Scientist: The target is a carrier domain-containing protein from Bacillota, with this sequence: MTEQEFIEKMQEEVLDTDSEIVLDMALTDVEEWDSLSFVSFIAMAKESGFTNVNREAVNKAVTIKDLYELVK

The starting binder is a nanobody, numbered sequentially along its chain: QVQLVESGGGLVQPGGSLRLSCAASGFTISDYNMIWVRQAPGKGPEWIAYIESSGDILRDDSTKGRFTISRDNAKNTLYLQMTSLKPEDTALYYCARFRGKRSWYEYRGPGTQVTVSS

A model of the two together, with the target as the first chain:
Amino acid sequence: MTEQEFIEKMQEEVLDTDSEIVLDMALTDVEEWDSLSFVSFIAMAKESGFTNVNREAVNKAVTIKDLYELVK
Amino acid sequence: QVQLVESGGGLVQPGGSLRLSCAASGFTISDYNMIWVRQAPGKGPEWIAYIESSGDILRDDSTKGRFTISRDNAKNTLYLQMTSLKPEDTALYYCARFRGKRSWYEYRGPGTQVTVSS
């Protein structure tokens, strides 16, 4: 998916936020990133066709860009 | 009318086991993504186990395999089998139709209390 599509899905489906999201943000700095966001990301990735995205892959992510690399 | 009703909670000693049930009515449980979430007093919701309509399962690693989600489509019922319970598992446990963080509890039950104490 495109970078713009990814950012929109992150804001609407994964984080439920109106805040600006940029790729270089650390996940620890994103207040909305929590356990429900974690499951929401995996669900969004699978609905977008990335069926190999799993807990282990997402656990390694440190930044928003790391998450984008799983679904680009 | 879409309804979800959890049951099977209670007081249990550390190391014990419980099976939670979630009876669904008004929809077919296998057509939806379903989730167990727990919430302790003063904390945000924490997902426990998730089952997709396809049957694919995700479990939270923090429970280290102690909790297993399943469903019985003939009874239209979702289950959470909990084993080796610890005091930190004390919480109100909800089942829900999961649609993402914005609407994670669009249809959820009132919850069933699990208390783990010696």

Colleague: All the structures and effects on binding discussed here are computed, not measured.

Scientist: The first step puts tyrosine in place of Ile35, in the binder's CDR1. What happens?

Colleague: Ile35 only grazes the target's Val39, and with the change the modelled interface improves. Tyrosine rests against Val39, probably because its larger ring spans a gap. The binder's Val37 and Tyr50 also pick up contacts with the target's Leu36 and Ala43, respectively. This becomes the current lead.

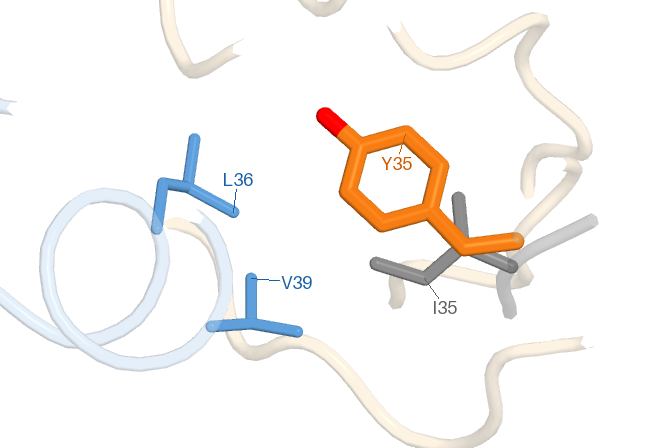
Tyrosine in place of Ile35 near the target's Leu36 and Val39, with the old side chain gray, the new one orange and target residues blue. Each close-up shows one of several predicted models, with close polar atoms joined by dashes; the text counts only contacts that most of the models share.

Scientist: What about histidine in place of Phe98, in CDR3?

Colleague: Phe98 lies against the target's Val39, Ser40 and Ala43. The change is a predicted gain and is carried forward. Histidine touches just Ser40, but also hydrogen-bonds to it, so a polar ring seems to suit that hydroxyl. The gain comes even though binder Tyr50 loses its Ala43 contact and binder Arg102 its salt bridge to target Asp16.

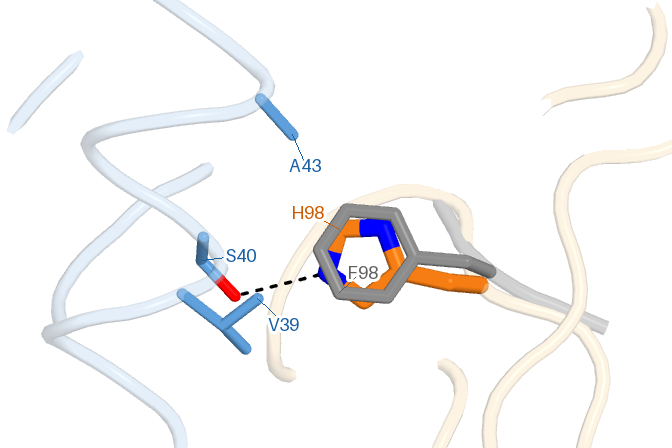
Histidine in place of Phe98, with the target's Val39, Ser40 and Ala43.

Scientist: And histidine in place of Arg102, in the same loop?

Colleague: Arg102 still leans on the target's Asp16. Replacing it brings a large predicted loss, so arginine stays. The variant has no reliable modelled position on the target, leaving no contacts to interpret. Histidine is shorter and mostly uncharged, which may make it a poor neighbour for aspartate.

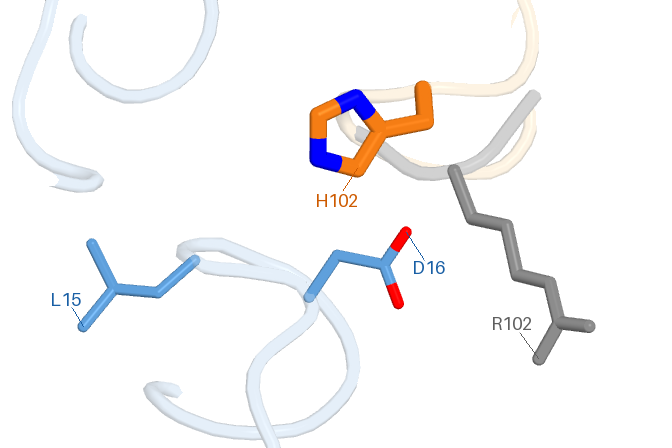
Histidine in place of Arg102, with the target's Leu15 and Asp16.

Scientist: Suppose the binder has isoleucine in place of Tyr35, restoring the original residue.

Colleague: That removes the ring lying on the target's Val39, and the modelled interface deteriorates. Isoleucine merely brushes Leu36 and Val39 on the target. This supports the idea that the position needs enough bulk to reach the helix, and the current lead keeps tyrosine.

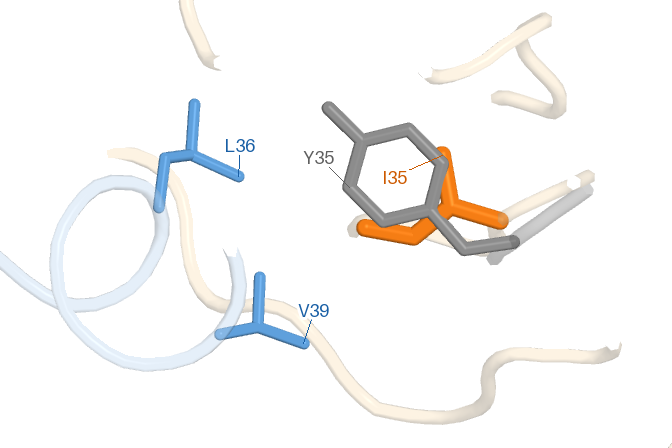
Isoleucine in place of Tyr35, with the target's Leu36 and Val39.

Scientist: How does isoleucine in place of Trp104 fare?

Colleague: This CDR3 tryptophan sits against the target's Leu36. The change is predicted to destabilize the complex greatly and is dropped. Isoleucine still touches Leu36, but the binder's Val37 and Lys101 no longer do, and its Trp47 loses a backbone hydrogen bond to target Ser35. The broad ring may support the fit of the whole patch.

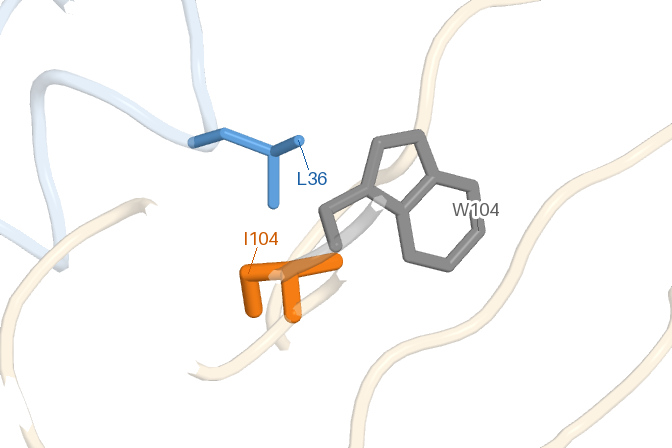
Isoleucine in place of Trp104, with the target's Leu36.

Scientist: The next step puts glutamate in place of Tyr105, also in CDR3.

Colleague: Tyr105 makes only glancing contact with the target's Asp16. The change is predicted to be very harmful, so tyrosine remains. Glutamate finds no lasting partner. Binder Lys101 loses its hydrogen bond to target Ser37, and binder Glu52 its packing against target Lys46, although Arg102 regains its salt bridge. Repulsion from Asp16 or an altered loop shape could be responsible.

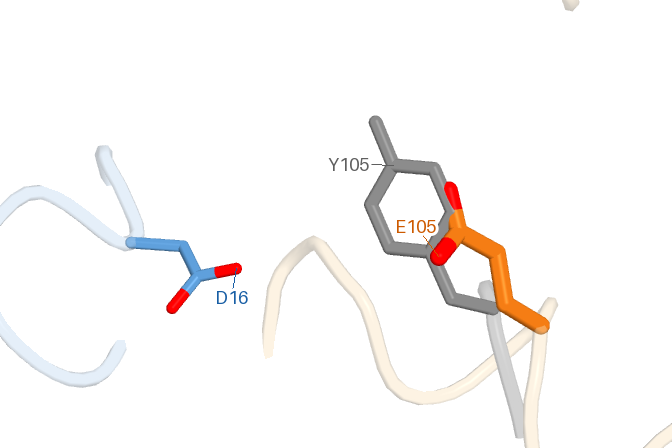
Glutamate in place of Tyr105, with the target's Asp16.

Scientist: Over in CDR2, what does threonine in place of Glu52 do?

Colleague: Glu52 lies along the target's Lys46 and forms a salt bridge with it. The result is a large predicted loss, and the current lead stands. Threonine holds no consistent contact with the target, and binder Lys101 loses its backbone hydrogen bond to target Ser40. Threonine is probably too short to reach Lys46.

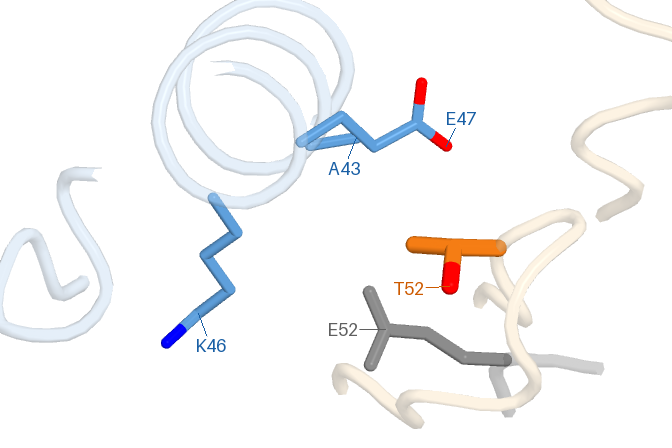
Threonine in place of Glu52, with the target's Ala43, Lys46 and Glu47.

Scientist: What about asparagine in place of Lys101, in CDR3?

Colleague: Lys101 nestles among the target's Val14, Leu15, Asp16, Leu36 and Ser37. Its side chain forms a salt bridge with Asp34 and hydrogen-bonds to Ser37 and the backbone of Glu32, while its own backbone bonds to Ser40 and the backbone of Glu13. The modelled interface deteriorates sharply, and lysine is retained. The variant cannot be placed on the target with confidence. Asparagine presumably lacks the length and positive charge this pocket calls for.

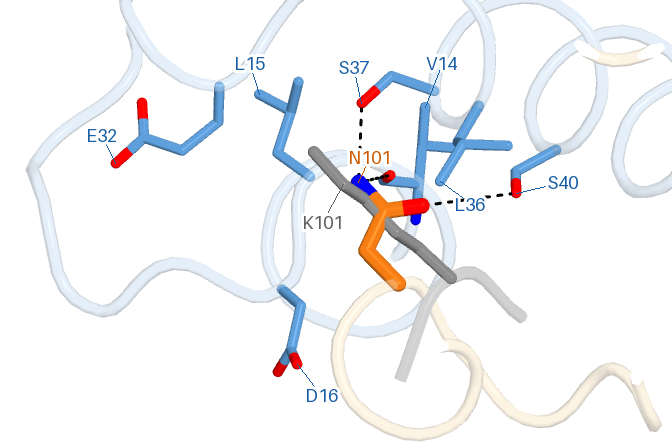
Asparagine in place of Lys101, with the target's Val14, Leu15, Asp16, Glu32, Leu36, Ser37 and Ser40.

Scientist: And aspartate in place of Tyr50, in CDR2?

Colleague: Tyr50 presses on the target's Val39. This change is predicted to be very harmful and is not kept. Aspartate hardly reaches the valine, and binder Glu52 stops packing against target Lys46. A contact from binder Asp61 to target Arg55 and a restored salt bridge from binder Arg102 to target Asp16 do not compensate. A small charged group is likely a poor cover for a hydrophobic spot.

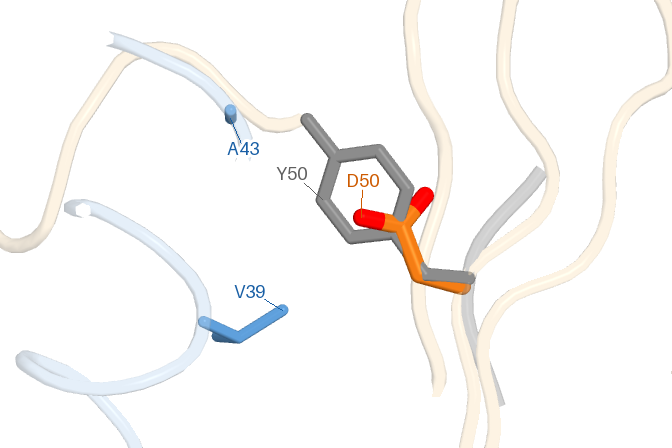
Aspartate in place of Tyr50, with the target's Val39 and Ala43.

Scientist: Back in CDR3, how does lysine in place of Arg102 compare?

Colleague: In the current lead, the arginine touches the target's Asp16. The swap is predicted to be harmless but offers no advantage, so arginine stays. Lysine makes the same contact. Taken with the histidine result, this suggests that a long, flexible, positive side chain is what matters beside Asp16.

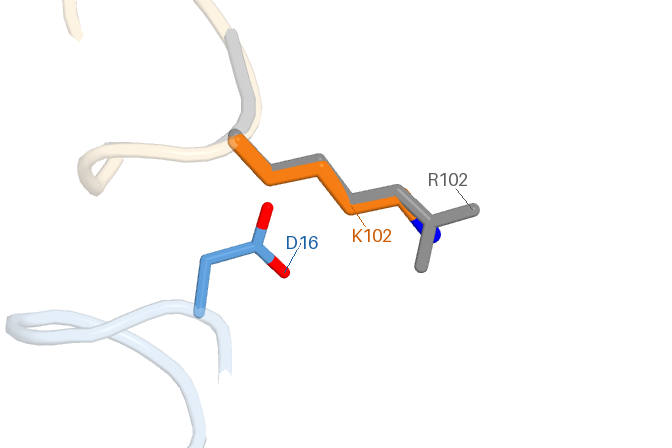
Lysine in place of Arg102, with the target's Asp16.

Scientist: What happens with tryptophan in place of the binder's Glu52?

Colleague: The glutamate has both packing and a salt bridge with the target's Lys46. Tryptophan is predicted to stabilize the complex, and it joins the current lead. It lies against Lys46 without the charge pairing, while binder Arg102 recovers its salt bridge to target Asp16. Since glutamate and tryptophan both outperform threonine, reaching Lys46 appears more important than carrying a negative charge. An aromatic face can be a good match for lysine's long chain.

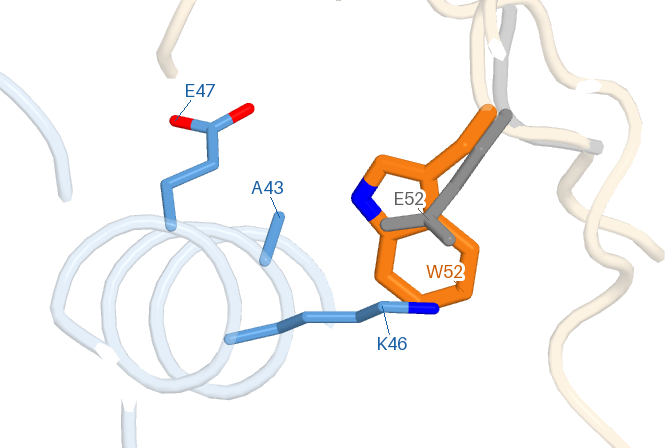
Tryptophan in place of Glu52, with the target's Ala43, Lys46 and Glu47.

Scientist: In CDR1, the next step puts leucine in place of Asn33.

Colleague: Asn33 donates a hydrogen bond to the target's Glu47. There is a large predicted loss, and asparagine is kept. No trustworthy arrangement of the complex emerges. Leucine is similar in size but its side chain cannot hydrogen-bond, so it may leave the glutamate facing a greasy surface.

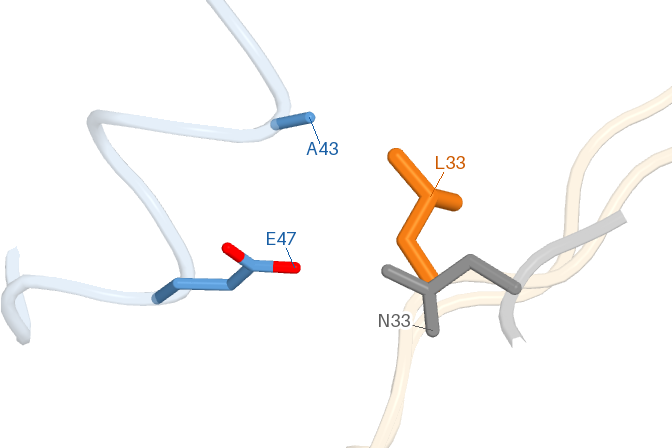
Leucine in place of Asn33, with the target's Ala43 and Glu47.

Scientist: How about glycine in place of Leu58, in CDR2?

Colleague: Leu58 makes a hydrophobic contact with the target's Ile42. Glycine is predicted to destabilize the complex severely, so the current lead is unchanged. Where this variant would sit is uncertain. Removing the side chain probably uncovers Ile42, and glycine's flexibility may also loosen the binder's backbone.

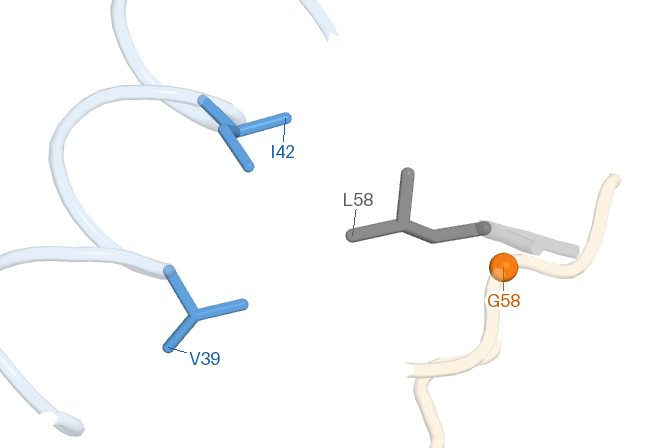
Glycine in place of Leu58, with the variant laid onto the earlier design's pose near the target's Val39 and Ile42.

Scientist: And threonine in place of the binder's Lys101?

Colleague: The lysine still occupies its pocket, bonding to the target's Glu13, Glu32, Asp34 and Ser37. With threonine the modelled interface deteriorates badly, and the change is discarded. All that remains at this position is a faint touch on Glu13. Both short, neutral replacements point to the same inference: the pocket needs a positive charge on a long arm.

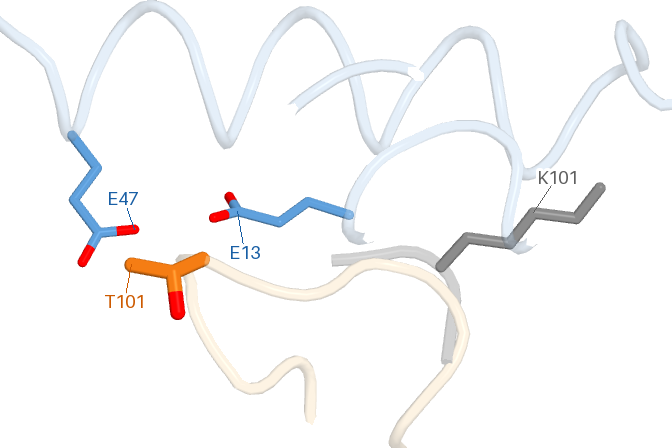
Threonine in place of Lys101, with the old binder laid onto the new pose near the target's Glu13 and Glu47.

Scientist: What does glutamate in place of Arg99 do, in CDR3?

Colleague: Arg99 has no persistent contact with the target. Reversing its charge is predicted to be helpful, and this becomes the current lead. Glutamate has no steady partner on the target either, so the contacts do not explain the gain.

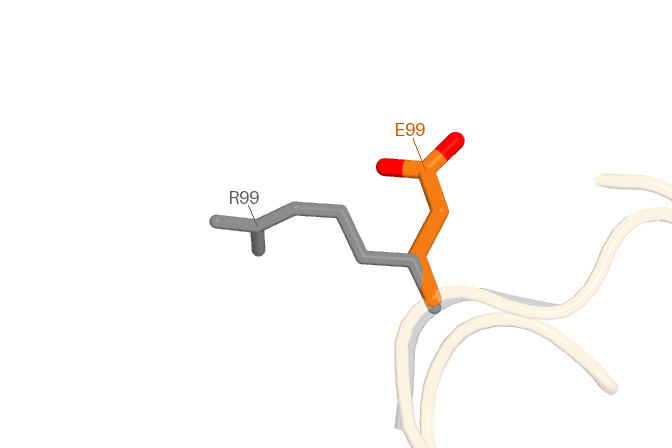
Glutamate in place of Arg99, with no target residue close enough to be drawn.

Scientist: And next to it, serine in place of Gly100?

Colleague: Gly100 skims the target's Glu13 and Ser40. The change is predicted to be about neutral, so glycine stays. Serine settles against Glu13, and binder Asp60 gains packing against target Arg55. There seems to be room for a small side chain, but added contacts need not mean a predicted gain.

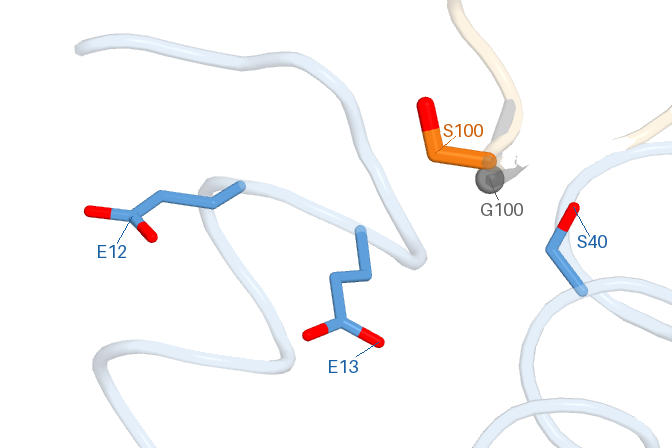
Serine in place of Gly100, with the target's Glu12, Glu13 and Ser40.

Scientist: Which design comes out best overall?

Colleague: The one with tyrosine in place of Ile35, tryptophan in place of Glu52, histidine in place of Phe98 and glutamate in place of Arg99. It shows a large predicted gain over the start, and its interface is modelled with confidence.

Its sequence is: QVQLVESGGGLVQPGGSLRLSCAASGFTISDYNMYWVRQAPGKGPEWIAYIWSSGDILRDDSTKGRFTISRDNAKNTLYLQMTSLKPEDTALYYCARHEGKRSWYEYRGPGTQVTVSS

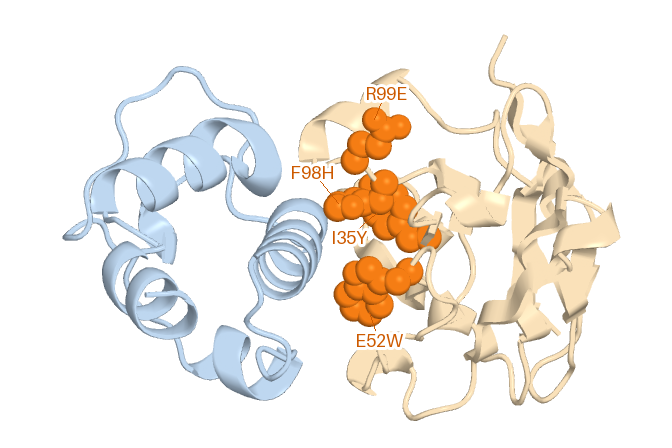
The whole final complex, with the target pale blue, the binder pale orange and the side chains that differ from the start as orange spheres.

Scientist: So what does this target want from a binder?

Colleague: The predictions favor lysine at binder position 101, reaching the target's Glu32, Asp34 and Ser37, with arginine or lysine at 102 beside Asp16. They also favor bulky cover for the target's hydrophobic helix face: binder Trp104 on Leu36, Tyr35 and Tyr50 on Val39, and Leu58 on Ile42. The framework's Val37, Pro45 and Trp47 add to that cover, though no step tests them.

Around this core, they favor hydrogen bonds from binder Asn33 to target Glu47 and from binder His98 to target Ser40, plus a side chain at 52 that reaches target Lys46, with tryptophan the best of those tried. Glutamate is preferred to arginine at binder position 99, for unclear reasons. They disfavor shrinking the binder's hydrophobic contacts, short neutral residues at 52, 101 or 102, leucine at 33, and acidic replacements for Tyr50 or Tyr105.